Engineer: The target is small ribosomal subunit protein uS17 from Lachnospira eligens. Its site mixes greasy side chains with lysines and arginine across strands and loops, so how does a binder cover the former while accommodating the charges?

The target sequence is: MEERNLRKTRTGKVISNKMDKTIVVAVQDNVKHPLYNKIVKRTYKLKAHDENNECLIGDVVKVMETRPLSKDKRWRLVEIISRAK

The starting minibinder, 92 residues long, is: SDAMRRRLRNMLDNLRSRLDVFEARADSYSPAMKKMLAFLFEQYDNLIDIYAEIFADDDEEGEEGAAAEEILLDQLNEFGDLLDMFEAAAAQ

Co-folded model of the target and the binder:
């Protein structure tokens, strides 16, 4: 078994691909509701590197944490999980 | 579309008004309720950021633009449900 720190991954939907080699992804996490001990969704955006400009808006993608590529871009595309219709 | 942009902005404005009412009552809330209110404001700020990203430039039109708008619409509806839960808890 390998006991190494793995880079974090996130799954979300592409909401922008305007910038060259850059996508903006809307991520939803599950967090515990502080009052009702119930899982609720938390939403935020992140910027990820898309070297080949292959993502379309609405695609569900997996991104992985990387060293900073720019001030706000610390993620890169790993795979497109499903295509928007 | 201009209609969807206005609809989503109106939804954001309504949600902010509800949050402002909660914040005005915050002195009467338990520590747990105050923590949840702070979380709700953080989520609102994130939704505003997503709105700004979607409508920052009108270059994206047609079906791709509509996909992002539908994503935000769903997120706003879910956030509204979360505010409903908070409001019910605050009334107890």
């Amino acid at each position: 078994m390998e006991e190494r720190n793995l880079r974090k991954t996130r799954t979300g939907k592409v909401i922008s691909n305007k910038m060259d080699k850059t996508i903006v992804v809307a991520v939803q996490d599950n967090v515990k509701h502080p009052l009702y001990n119930k899982i609720v969704k938390r939403t935020y955006k992140l910027k990820a590197h898309d070297e080949n400009n292959e993502c379309l808006i609405g695609d569900v993608v997996k991104v992985m944490e990387t060293r900073p590529l720019s001030k706000d871009k610390r993620w890169r595309l790993v795979e497109i999980i499903s295509r928007a219709k | 579309s201009d209609a969807m942009r206005r609809r989503l902005r109106n939804m954001l404005d309504n949600l902010r008004s509800r949050l402002d009412v909660f914040e005005a009552r915050a002195d009467s809330y338990s520590p747990a309720m105050k923590k949840m209110l702070a979380f709700l404001f953080e989520q609102y700020d994130n939704l505003i950021d997503i709105y700004a990203e979607i409508f920052a430039d009108d270059d994206e039109e047609g079906e791709e633009g509509a996909a992002a708008e539908e994503i935000l619409l769903d997120q706003l509806n879910e956030f509204g449900d979360l505010l409903d839960m908070f409001e019910a808890a605050a009334a107890q």

Analyst: It starts by laying its second and third helices against that surface. Every structure and binding outcome here is computed rather than measured.

Engineer: What comes of swapping the binder's A to S at position 32 and A to D at position 68? A32 grazes target L35, and A68 rests on target I15.

Analyst: Computed binding goes down sharply, and no reliable pose emerges. A carboxylate against isoleucine is plausibly costly, though the serine may contribute.

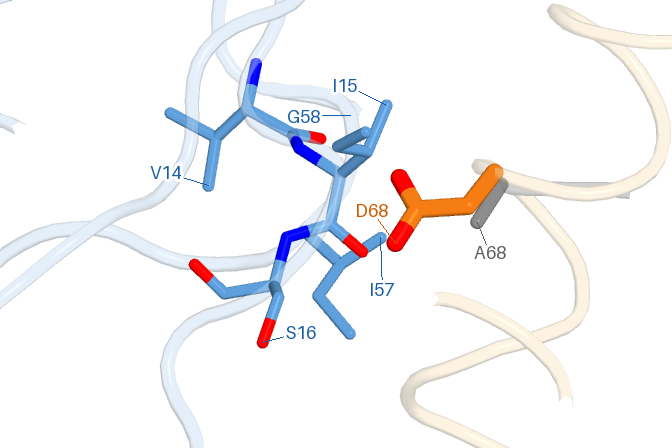
A to D at position 68, laid onto the earlier pose near target I15 and I57, with the old side chain gray, the new one orange and target residues blue. The close-ups each come from a single predicted structure, whose polar contacts are dashed; the text counts only contacts that most of the models share.

Engineer: Take E to F at position 53, I to W at position 71 and Q to Y at position 75. E53 touches target I15, S16 and V24, hydrogen-bonding to S16 and pairing with K45. I71 meets target K13 and I15, and Q75 meets T43.

Analyst: The design is predicted to bind far worse, with its placement uncertain. Phenylalanine cannot replace the glutamate's polar bonds, and three large rings may crowd the interface.

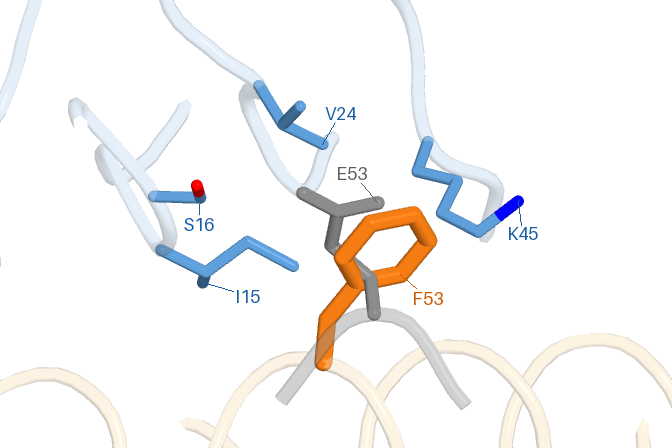
E to F at position 53, with target I15, S16, V24 and K45.

Engineer: And F to Y at position 39 with D to Q at position 49? F39 lies against target V31, V40 and R42, and D49 against target K45.

Analyst: The modelled interaction gets weaker, leaving no dependable pose. The hydroxyl may suit the valines poorly, or removing a negative charge beside lysine may hurt.

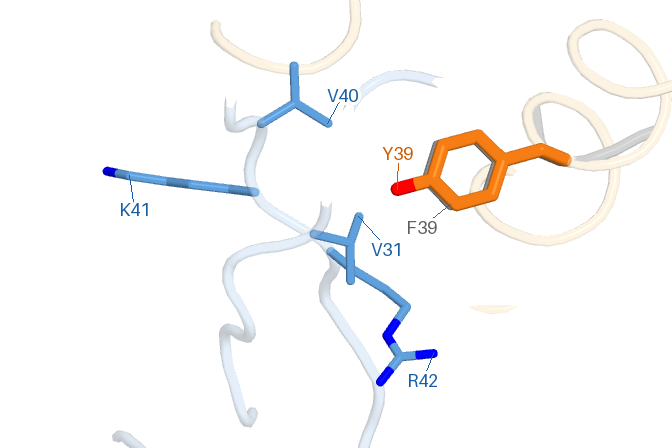
F to Y at position 39, with target V31, V40 and R42.

Engineer: How about N to A at position 46 and I to A at position 50? N46 contacts target T43 and Y44 and hydrogen-bonds to the T43 backbone, while I50 covers target I15.

Analyst: That is far inferior by the score, and its position on the target is unresolved. Trimming both probably sacrifices a hydrogen bond and nonpolar cover together.

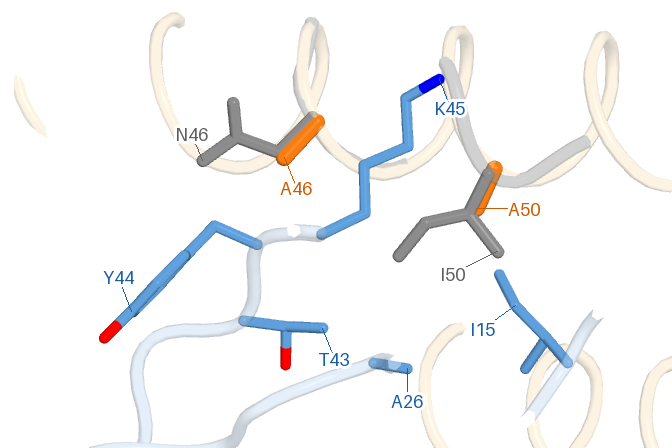
N to A at position 46 and I to A at position 50, laid onto the earlier pose near target I15, T43 and Y44.

Engineer: Suppose we swap A to K at position 68, which sits on target I15, and Q to L at position 92, which has no lasting contact.

Analyst: Computed binding goes down, without a trustworthy pose. Designs with either charge at position 68 lose, suggesting that it prefers something small and nonpolar, although neither swap comes alone.

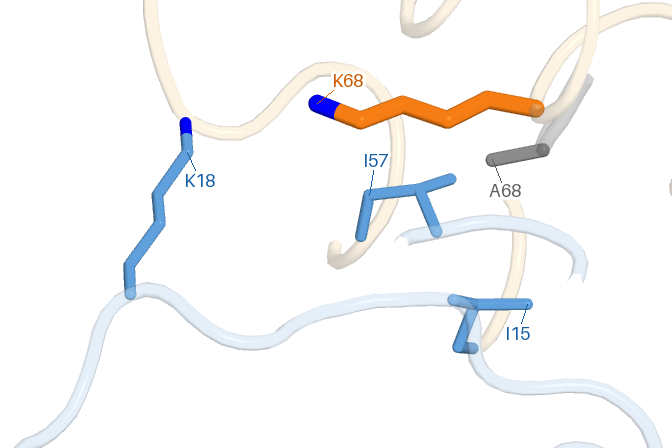
A to K at position 68, with target I15, K18 and I57.

Engineer: What about E to M at position 53, D to Q at position 57 and M to Q at position 85? E53 bonds to target S16 and K45, D57 brushes target K18, and M85 skims target H33, Y36 and K38.

Analyst: The modelled interaction gets much weaker, and the docking is uncertain. Methionine could cover the nearby greasy residues but cannot form a salt bridge, so losing acids beside lysines is a likely cause.

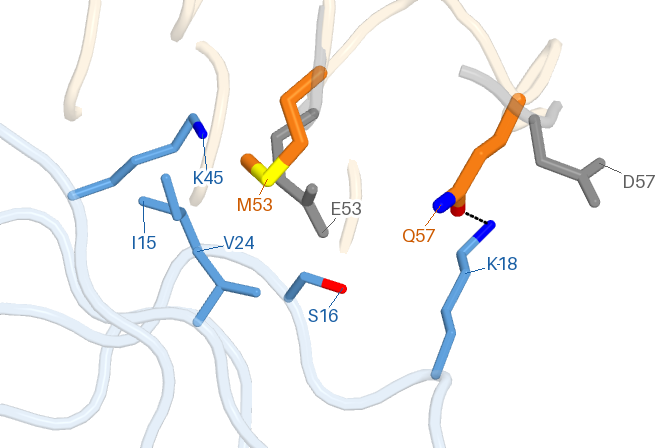
E to M at position 53 and D to Q at position 57, with target S16, K18 and K45.

Engineer: Consider M to L at position 36 and Q to E at position 43. M36 leans on target H33 and P34. Q43 lies along target R42 and hydrogen-bonds to the T43 backbone.

Analyst: It is predicted to bind worse, with no settled pose. Glutamate might seem suited to arginine, but it cannot donate a hydrogen bond to backbone as an amide can. Leucine may also fit less well.

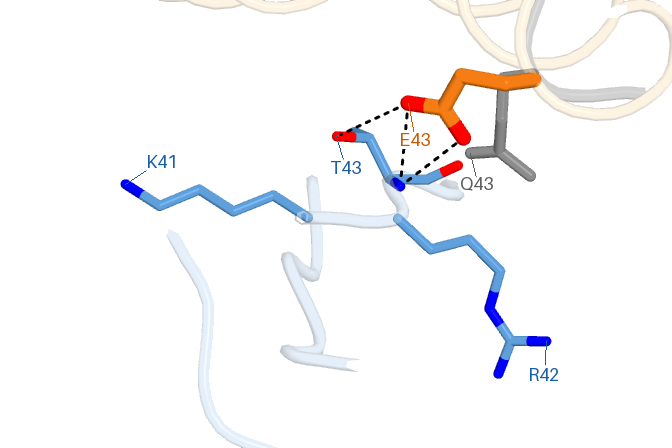
Q to E at position 43, with target K41, R42 and T43.

Engineer: What happens with M to I at position 36, F to P at position 39 and E to A at position 53? The originals contact the target around P34, V40 and K45, respectively.

Analyst: Computed binding goes down steeply, and no convincing pose appears. Proline may distort the second helix, while alanine abandons the glutamate's bonds. The swaps' shares cannot be separated.

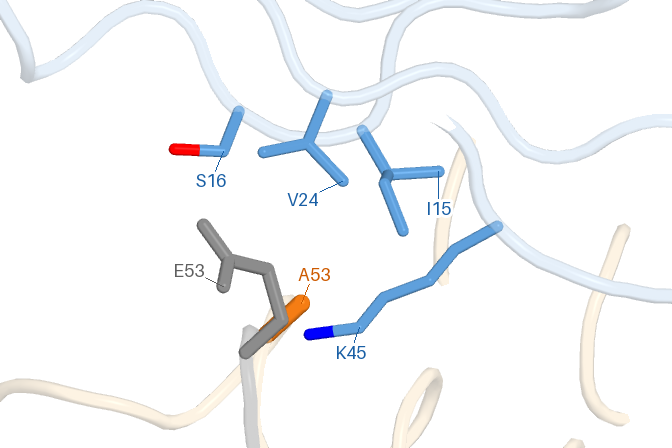
E to A at position 53, with target I15, S16, V24 and K45.

Engineer: Now take A to T at position 32, at the fringe of target L35, and F to G at position 39, whose ring covers target V31, V40 and R42.

Analyst: This one is inferior by the score and has no reliable placement. Glycine removes the ring and tends to loosen helices, either of which could explain it, as might the threonine.

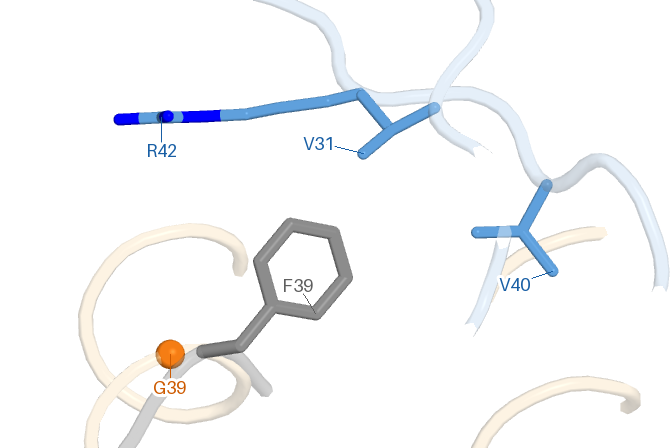
F to G at position 39, with target V31, V40 and R42.

Engineer: And M to V at position 36, beside target H33 and P34, with D to Q at position 49, beside target K45?

Analyst: The modelled interaction gets weaker and the pose is doubtful. Valine may be too short to reach the loop, but glutamine at position 49 also features in an earlier loss. The starting design remains the running best.

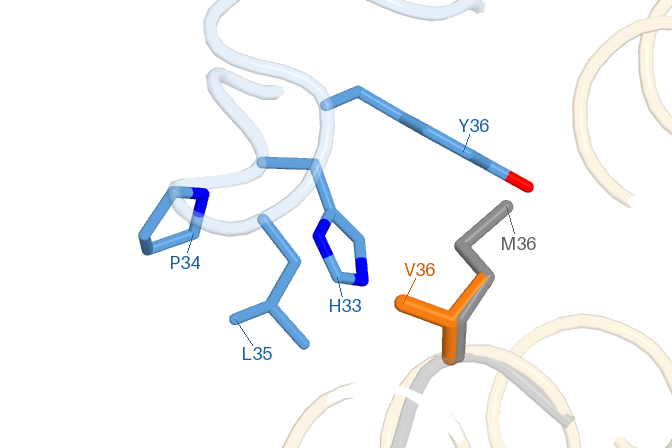
M to V at position 36, with target H33, P34, L35 and Y36.

Engineer: What of Q to N at position 43, E to Q at position 64 and M to E at position 85? Q43 touches target R42 and the T43 backbone, E64 rests on target I57, and M85 grazes target H33, Y36 and K38.

Analyst: The design is predicted to bind better and becomes the running best, with all three swaps. N43 hydrogen-bonds to the backbone of target K41 and T43, Q64 stays on I57, and E85 forms a salt bridge with K38. Nearby packing shifts, with binder A89 easing off target Y36. The new polar bonds may explain the gain, but no swap is isolated.

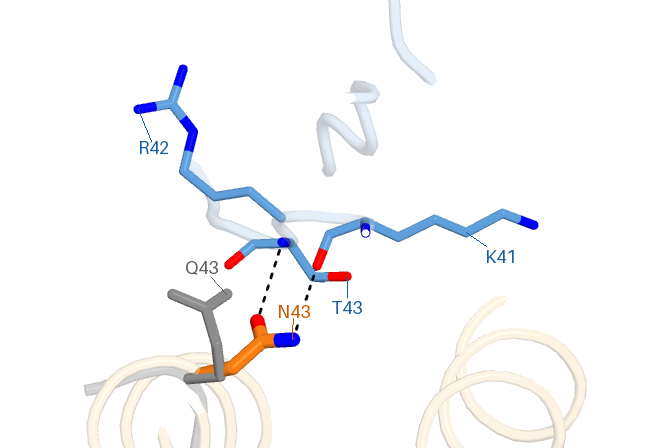
Q to N at position 43, with target K41, R42 and T43.

Engineer: From there, how do I to E at position 71 and E to S at position 78 fare? I71 sits on target K13 and I15, and E78 bonds to target Q28 and K41.

Analyst: Computed binding goes down. E71 pairs with target K13 but leaves I15, and S78 scarcely reaches Q28 or K41. Binder I50 and A67 also lose their hold on target I15 and I57. The new salt bridge apparently cannot repay those losses.

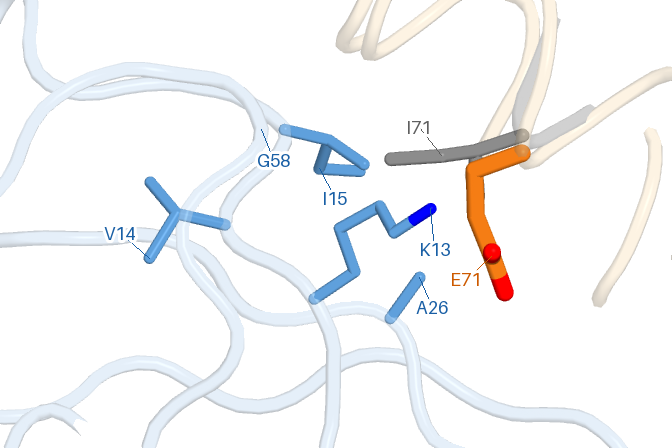
I to E at position 71, with target K13, I15 and A26.

Engineer: What about E to Q at position 78, the partner of target Q28 and K41, plus A to L at position 89, which just reaches target Y36?

Analyst: It is level by the score, so the running best stands. Q78 keeps the hydrogen bond to target Q28 without the salt bridge, and L89 settles on target Y36 as binder M33 leaves it. The changes may cancel, or each may matter little.

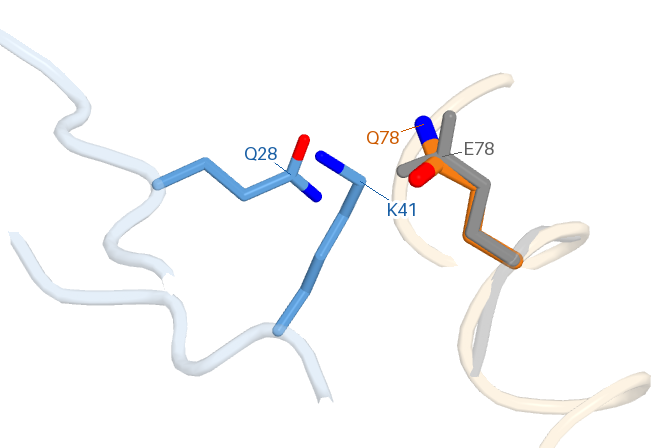
E to Q at position 78, with target Q28 and K41.

Engineer: Take A to R at position 67 and Q to P at position 75. The old residues lie on target I57 and T43, respectively.

Analyst: The modelled interaction gets much stronger, and both swaps enter the running best. R67 and P75 keep those same partners. Binder I50 gains target T43 and binder E70 pairs with target K13, while some contacts around target L35, Y36 and V40 lapse. Proline might reshape the third helix, and arginine offers a longer packing surface, but the contacts do not clearly explain so large a gain.

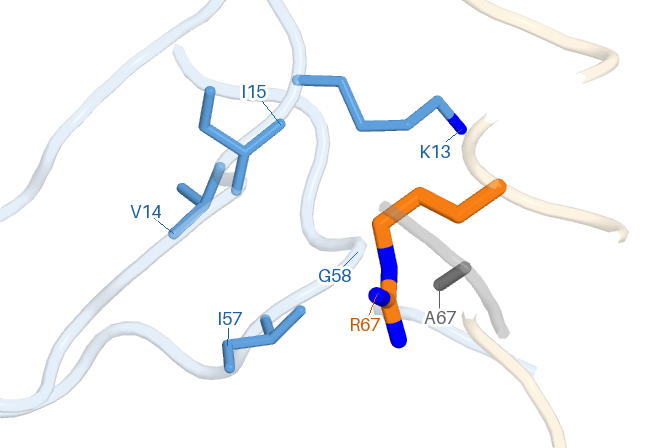
A to R at position 67, with target K13, I15 and I57.

Engineer: And K to E at position 35, which makes no stable contact, with A to L at position 89, at the edge of target Y36?

Analyst: Computed binding is about unchanged, and neither swap is kept. E35 stays clear of the target and L89 only brushes Y36, so there seems little to gain.

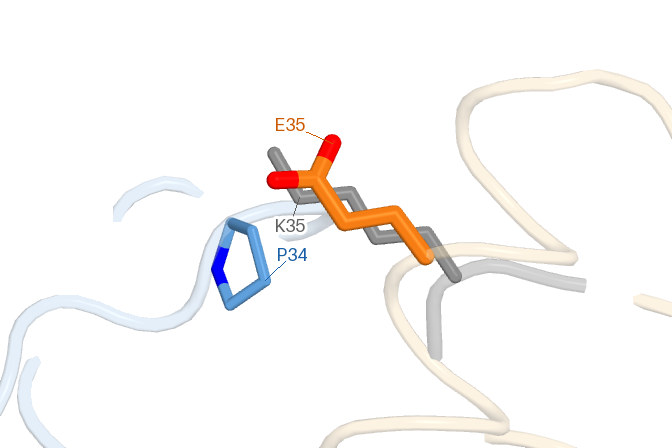
K to E at position 35, with target P34.

Engineer: Suppose we combine M to E at position 33, K to E at position 35 and G to A at position 65. Only M33 has a steady partner, target L35.

Analyst: That is predicted to bind worse. E33 loses the contact, E35 grazes target L35, and A65 finds no lasting partner. Replacing greasy cover on leucine with a charge is the likeliest cause, though it is not isolated.

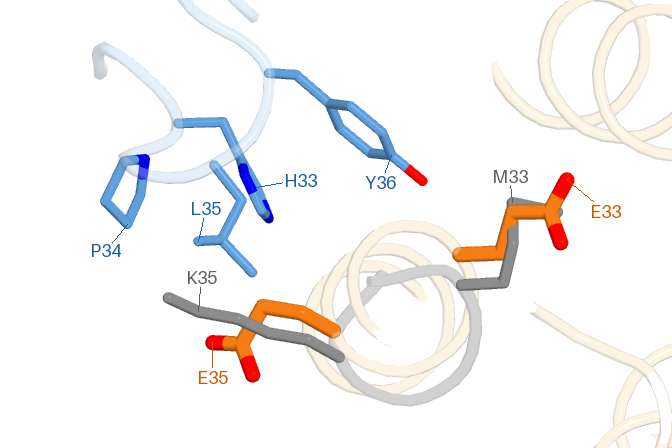
M to E at position 33 and K to E at position 35, with target P34, L35 and Y36.

Engineer: How about M to F at position 36 and A to L at position 89? M36 now lies against target H33, P34 and L35, and A89 skims target Y36.

Analyst: The design is superior by the score and becomes the running best. F36 keeps the same partners, L89 packs against target Y36, and binder E85 gains packing and a hydrogen bond with target H33. A broad ring may fit this loop better than the aliphatic residues tried. L89 appears in two unchanged outcomes, which hints at F36, but the pair may act together.

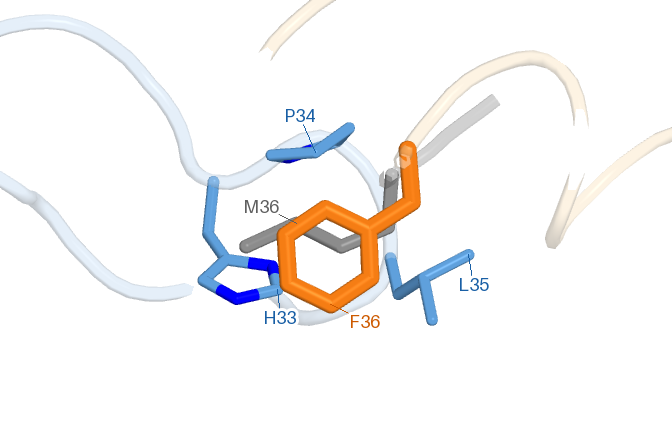
M to F at position 36, with target H33, P34 and L35.

Engineer: Which design is best overall?

Analyst: That one, which has a confidently modelled interface and is predicted to bind far better than the start. It carries F36, N43, Q64, R67, P75, E85 and L89.

Its sequence is: SDAMRRRLRNMLDNLRSRLDVFEARADSYSPAMKKFLAFLFENYDNLIDIYAEIFADDDEEGEQGARAEEILLDPLNEFGDLLDEFEALAAQ

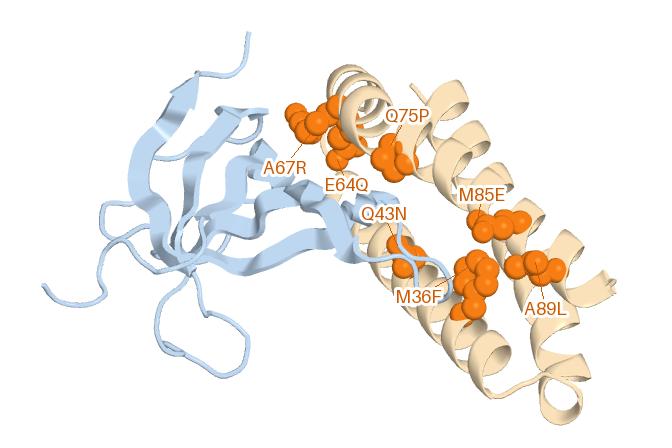
The whole final complex, with the target pale blue, the binder pale orange and side chains that differ from the start as orange spheres.

Engineer: So what does this target want from a binder?

Analyst: The predictions favor nonpolar cover flanked by acids that meet lysines. Binder F36 and F39 cover target V31, the H33 to L35 loop and V40, with binder L89 on target Y36. Binder N46, I50 and P75 cover target T43 and Y44, while I54, R67 and I71 meet target I15, I57 and A26, respectively.

Among the acids, binder E53 pairs with target K45 and hydrogen-bonds to S16, and every design replacing it fares far worse. Binder D49 also lies against K45, while D57, E70, E78 and E85 pair with target K18, K13, K41 and K38, though the charge at position 78 looks negotiable. An amide seems preferable to an acid at binder position 43.

The predictions argue against charges at binder positions 33, 68 and 71, against shrinking positions 46 and 50, and against giving up phenylalanine at position 39. Because the swaps come in groups, each single-position preference remains an inference.